Mutating a helical minibinder against the arginine decarboxylase AaxB

An arginine stands out in this site on AaxB, a pyruvoyl-dependent arginine decarboxylase from Synergistota. It follows two leucines on a strand and offers a backbone for hydrogen bonding, a long stem for packing and a positively charged tip.

Target sequence: MLPLPTLYMLVVGKGEGKKKLTAFDVALLDAGIGNMNLLRVSSVLPPGCTLASRLDIPAGSLLPVAYGSITSDVPGERIAAAIGVGVPEDPALSGMIMEFSAFTSADEASLRVEEMVREAFAFRGYPLKEVKVKAIEHVVDECGAVIAACPLFYERER

Starting binder: HSERVEANRRRLERLGEEAAGKSPEVSLLYQNIEFLLEEDGGLDEADFDRLEEYVQKAIRGELSEADFFEFVRLIHQLQREALQ

At the start, binder helix 2 sets Leu28 against target Leu39, hydrogen-bonds Asn32 to the backbone of target Arg40, and lays Phe35 across target Arg40, Val41 and Ser42. Binder helix 4 runs from target Met1 and Leu62 to a helical patch formed by target Leu21, Phe24 and Asp25.

All structures and outcomes here are computed predictions, not measurements, and real binding may differ. Each trial mutates the reference, meaning the best binder so far.

Trial 1. Glutamine 31 to lysine (helix 2) with valine 72 to methionine (helix 4) underperforms in silico. In the reference, Gln31 grazes target Ser42, and Val72 lightly touches target Leu38, Leu39 and Leu62. The mutant cannot be placed reliably on the target, so its contacts offer no explanation. The starting design remains the reference.

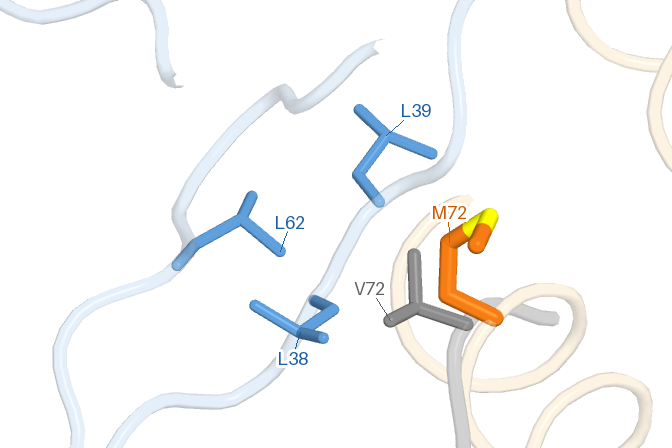
Valine 72 to methionine near target Leu38, Leu39 and Leu62, with the old side chain gray, the new one orange and target residues blue. These views use one predicted model apiece and draw its polar contacts as dashes; the discussion ignores those that don't recur across predictions.

Trial 2. With glutamate 39 to aspartate (helix 2) and histidine 76 to asparagine (helix 4), computed binding goes up. His76 has no stable partner, whereas Asn76 hydrogen-bonds to the backbone of target Leu38. Asp39 gives up the faint contact of Glu39 with target Arg40. A small amide suits exposed strand backbone, making the new bond the likelier cause, although the mutations are not separated here. Both enter the reference.

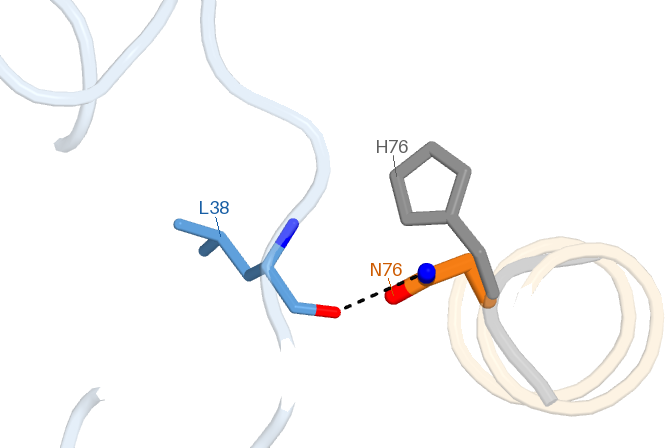
Histidine 76 to asparagine beside target Leu38.

Trial 3. Changing tyrosine 30 to phenylalanine (helix 2) and asparagine 76 to alanine is expected to hurt. Position 30 has no lasting target contact with either ring, while alanine cannot make the side-chain hydrogen bond to target Leu38. This supports a role for Asn76, though an indirect effect of Phe30 remains possible. Neither mutation is kept.

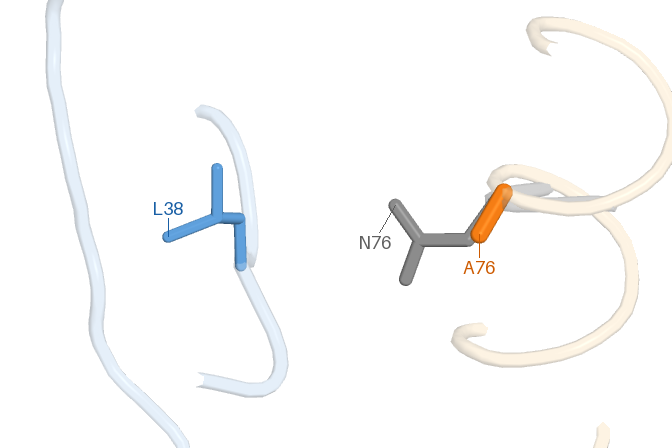
Asparagine 76 to alanine beside target Leu38.

Trial 4. Phenylalanine 35 to tryptophan with phenylalanine 69 to methionine (helix 4) comes out ahead in the prediction. Each keeps its partners: Trp35 covers target Arg40, Val41 and Ser42, and Met69 rests on target Leu62. Elsewhere, binder Leu28 gains target Val41 and binder Phe68 gains target Leu39. The broader ring and the flexible methionine may let both helices settle more closely. This becomes the reference.

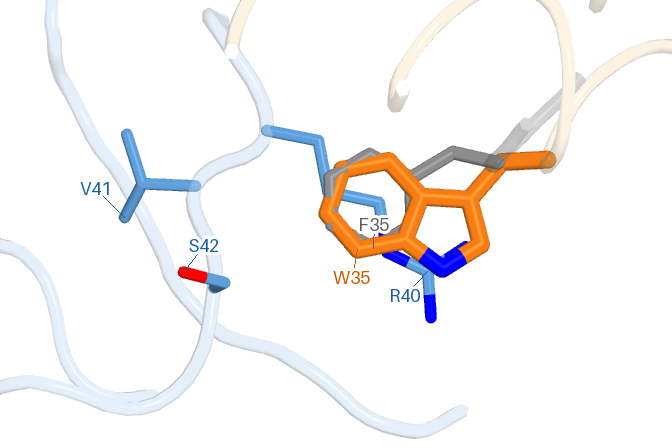
Phenylalanine 35 to tryptophan with target Arg40, Val41 and Ser42.

Trial 5. Histidine 1 to serine (the N-terminal loop) and glutamate 65 to aspartate (helix 4) leave computed binding essentially unchanged. Position 1 engages the target in neither form, and the shorter Asp65 loses only a glancing contact with target Met1, which apparently matters little. The reference stands.

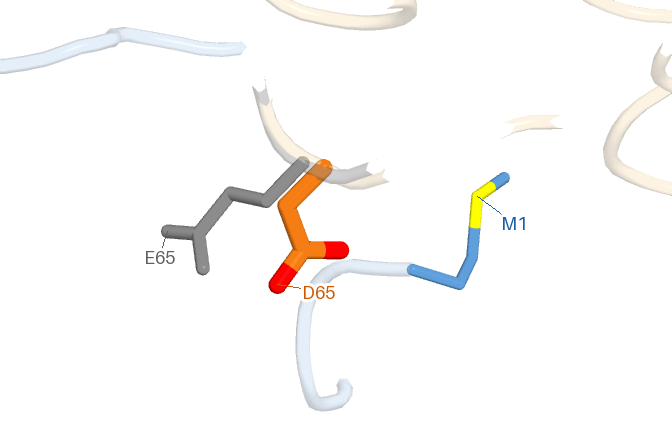
Glutamate 65 to aspartate near target Met1.

Trial 6. After tryptophan 35 to aspartate and glutamine 84 to valine (the C-terminal loop), computed binding goes down sharply. In the reference, Trp35 spans target Arg40 to Ser42 and Gln84 leans on target Leu21, but the mutant has no trustworthy placement. Losing the large ring is a plausible cause, even with an acid offered to the arginine, though Val84 may contribute. Both are dropped.

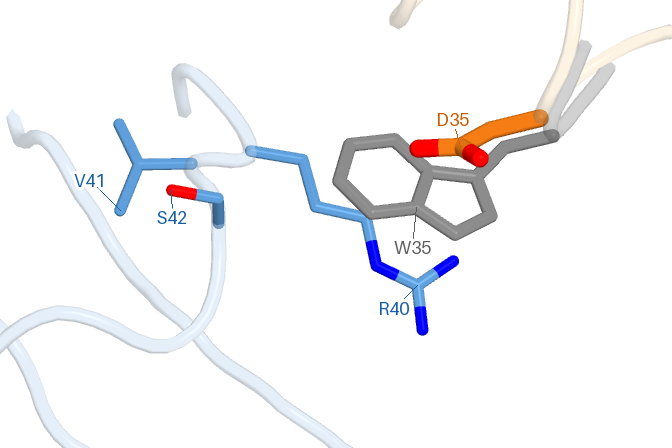
Tryptophan 35 to aspartate with target Arg40, Val41 and Ser42.

Trial 7. A binder carrying glutamate 25 to proline (helix 2) and arginine 80 to glutamate (helix 4) is predicted to bind more weakly. Pro25 lies against target Met1, which Glu25 only brushes. Glu80 retains the contact with target Leu21 but loses the salt bridge to target Asp25, and binder Met69 comes off target Leu62. Repulsion between the acids, or strain from a proline in a helix, could be responsible. The reference is unchanged.

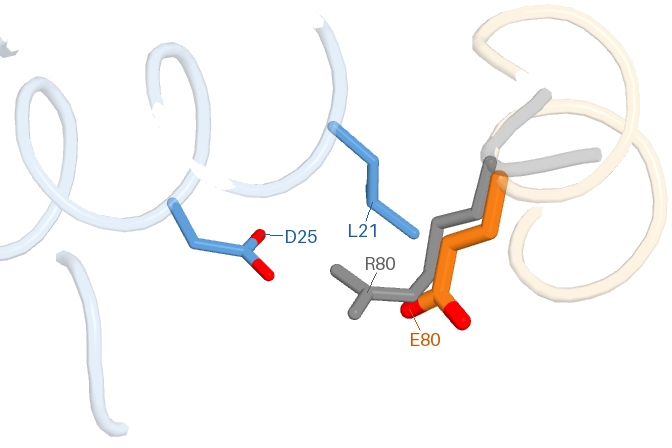
Arginine 80 to glutamate with target Leu21 and Asp25.

Trial 8. Glutamate 65 to tyrosine with leucine 83 to glutamine (helix 4) comes out far behind in the prediction. Tyr65 trades a slight touch on target Met1 for packing against target Leu2. Leu83 covers target Leu21 and Phe24, but Gln83 holds only the leucine, and binder Leu28 loses target Leu39. A polar amide probably suits this hydrophobic patch poorly. Neither mutation goes forward.

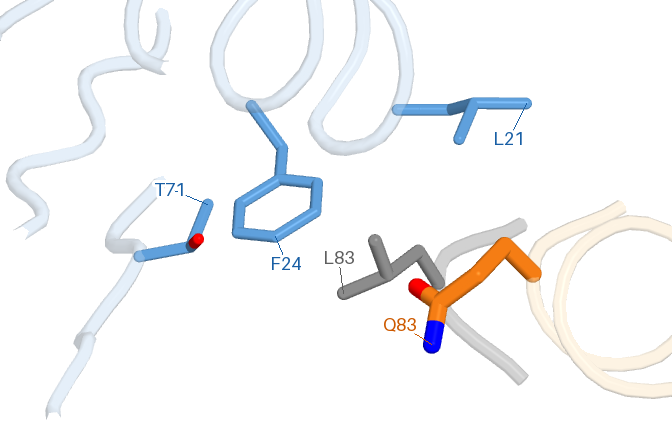
Leucine 83 to glutamine among target Leu21, Phe24 and Thr71.

Trial 9. Together, leucine 28 to phenylalanine and phenylalanine 68 to asparagine (helix 4) are expected to hurt badly. Phe28 keeps target Leu39 but loses target Val41. Asn68 holds neither target Met1 nor target Leu39, both partners of the old ring. Binder Val72 picks up target Leu39, yet this seems too little to replace the lost nonpolar packing. The pair is discarded.

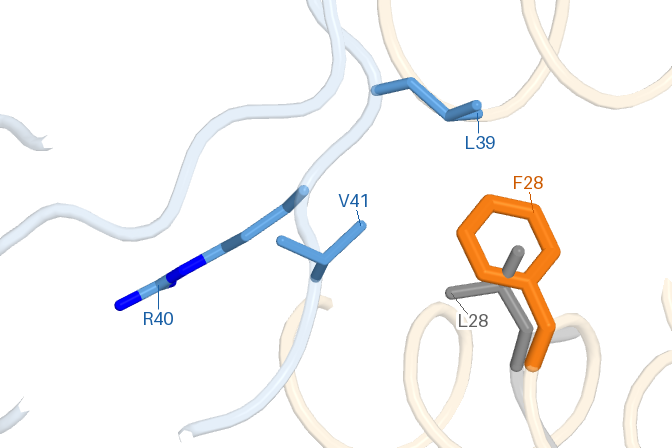
Leucine 28 to phenylalanine with target Leu39, Arg40 and Val41.

Trial 10. Serine 64 to methionine (the loop before helix 4) with arginine 80 to isoleucine underperforms by a wide margin in silico. Met64 loses a marginal contact with target Met1. Ile80 still meets target Leu21 but cannot pair with target Asp25. As in trial 7, packing survives while the salt bridge goes, which suggests that the positive charge matters, although each trial includes a second mutation. The reference stays.

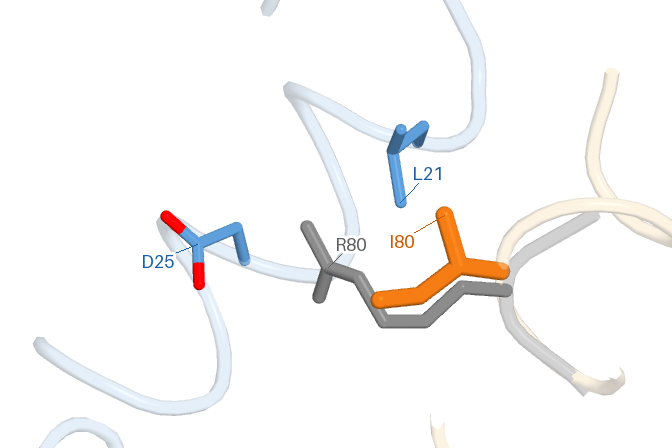
Arginine 80 to isoleucine with target Leu21 and Asp25.

Trial 11. With leucine 28 to lysine and leucine 83 to isoleucine, the binder is predicted to bind much more weakly. Ile83 keeps target Leu21 and Phe24 and adds target Lys20. Lys28, however, leaves target Leu39 and Val41, while binder Phe68 loses target Leu39 and binder Met69 loses target Leu62. The likelier problem is a charge facing a nonpolar surface and loosening its neighbors. Neither is retained.

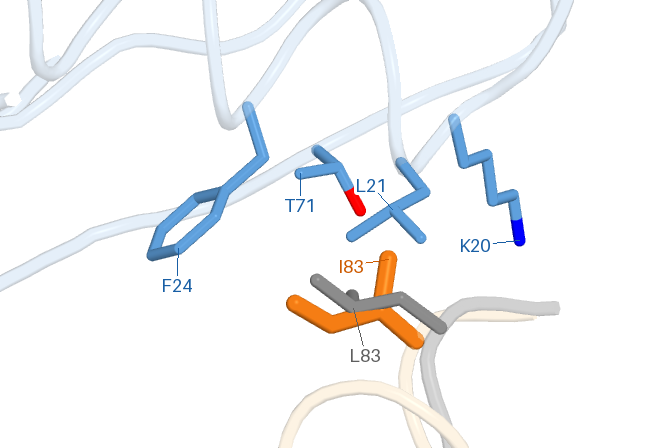
Leucine 83 to isoleucine among target Lys20, Leu21, Phe24 and Thr71.

Trial 12. Alanine 66 to glutamate, phenylalanine 68 to leucine and arginine 73 to glutamine, all on helix 4, together outperform the reference in silico. Position 68 moves from target Met1 and Leu39 to target Leu2 and Leu62. Gln73 just reaches target Asn37, where Arg73 has no regular partner, and position 66 remains free. Binder Met69 and Val72 both gain target Asn37, and Val72 also gains target Leu39. A smaller but still hydrophobic residue at 68 may let the helix approach the strand, though no mutation is tested alone. All three join the reference.

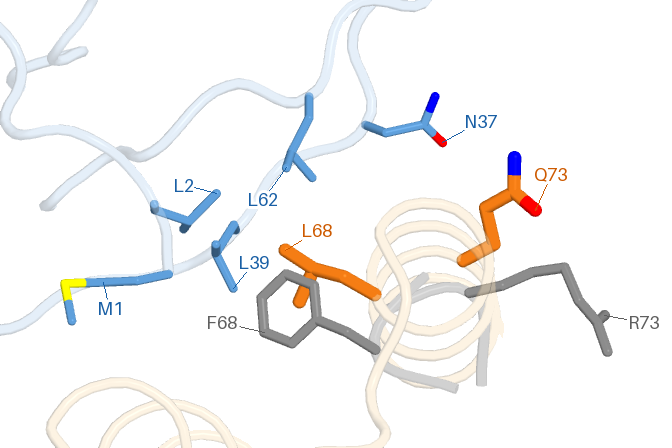
Phenylalanine 68 to leucine and arginine 73 to glutamine with target Met1, Leu2, Asn37, Leu39 and Leu62.

Trial 13. On changing glutamine 31 to glutamate and tryptophan 35 to phenylalanine, computed binding goes down. Position 31 skims target Ser42 either way. Phe35 now covers only target Arg40, letting go of target Val41 and Ser42. This agrees with trial 4 in suggesting a preference for the larger ring, but the new charge at 31 may also cost something. The reference keeps Gln31 and Trp35.

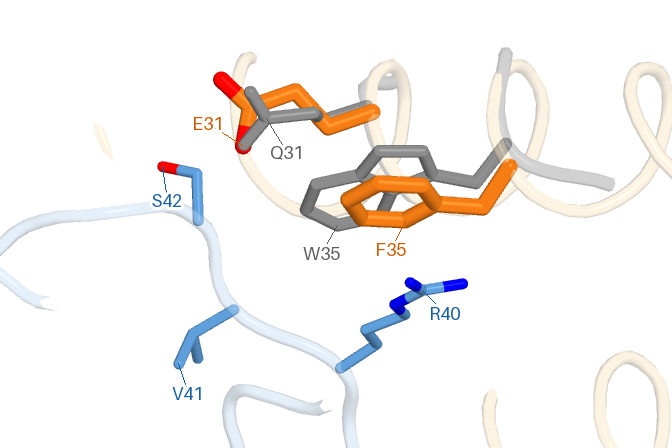
Tryptophan 35 to phenylalanine and glutamine 31 to glutamate with target Arg40, Val41 and Ser42.

Trial 14. Tryptophan 35 to isoleucine plus leucine 83 to glutamine falls far behind in the prediction. The mutations remove the ring over target Arg40 to Ser42 and the leucine on target Leu21 and Phe24. No dependable binding arrangement emerges, so weakened packing at both patches is only an inference. Both are rejected.

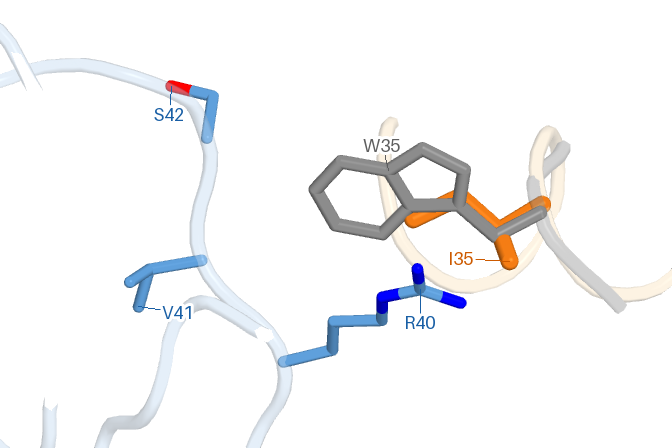
Tryptophan 35 to isoleucine with target Arg40, Val41 and Ser42.

Trial 15. Alanine 19 to valine (helix 1) with leucine 37 to valine (helix 2) is expected to help. Neither position has a persistent target contact before or after. Even so, binder Asp39 now forms a salt bridge with target Arg40, and binder Val72 gains target Leu38. Repacking within the binder might shift its helices, but the contacts do not show how. Both mutations are carried forward.

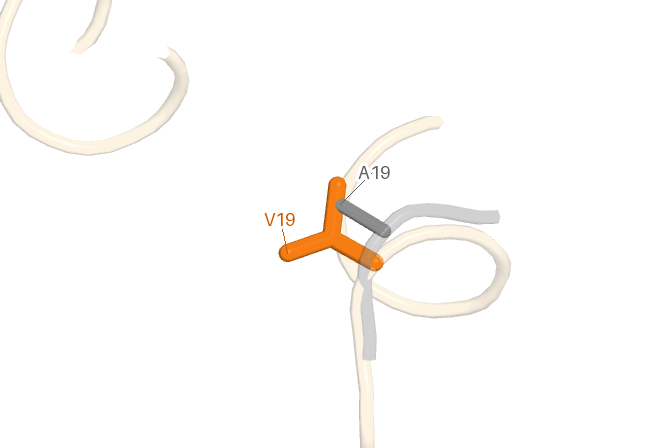
Alanine 19 to valine, with no target residue close enough to draw.

The design from trial 15 is the best overall. It has a confidently modelled interface and is predicted to bind far more tightly than the start. It combines Val19, Trp35, Val37, Asp39, Glu66, Leu68, Met69, Gln73 and Asn76, from trials 2, 4, 12 and 15.

Final binder: HSERVEANRRRLERLGEEVAGKSPEVSLLYQNIEWLVEDDGGLDEADFDRLEEYVQKAIRGELSEEDLMEFVQLINQLQREALQ

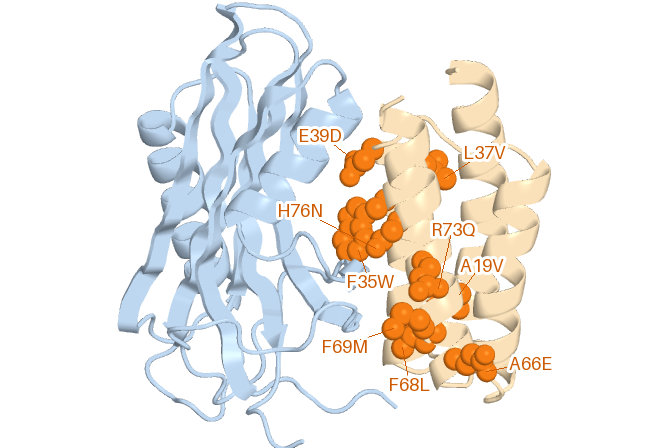
The final complex, with the target pale blue, the binder pale orange and side chains that differ from the start as orange spheres.

On binder helix 2, the predictions favor engaging target Arg40 in three ways: an amide at 32 for its backbone, tryptophan at 35 over it and the adjoining loop, and aspartate at 39 for its charge. Asn32 is never varied, and the Asp39 bridge appears only after changes elsewhere. Leucine at 28 suits target Leu39 and Val41.

On binder helix 4, they favor moderately sized nonpolar side chains at 68, 69 and 72 around target Leu62 and the stretch from target Asn37 to Leu39. They also favor asparagine at 76 for the backbone of target Leu38, arginine at 80 for target Asp25, and leucine at 83 for target Leu21 and Phe24.

Because the mutations come in groups, each preference is an inference. Within that limit, the predictions advise against charged or polar residues at 28, 68 and 83, smaller side chains at 35, and losing either the hydrogen bond at 76 or the positive charge at 80.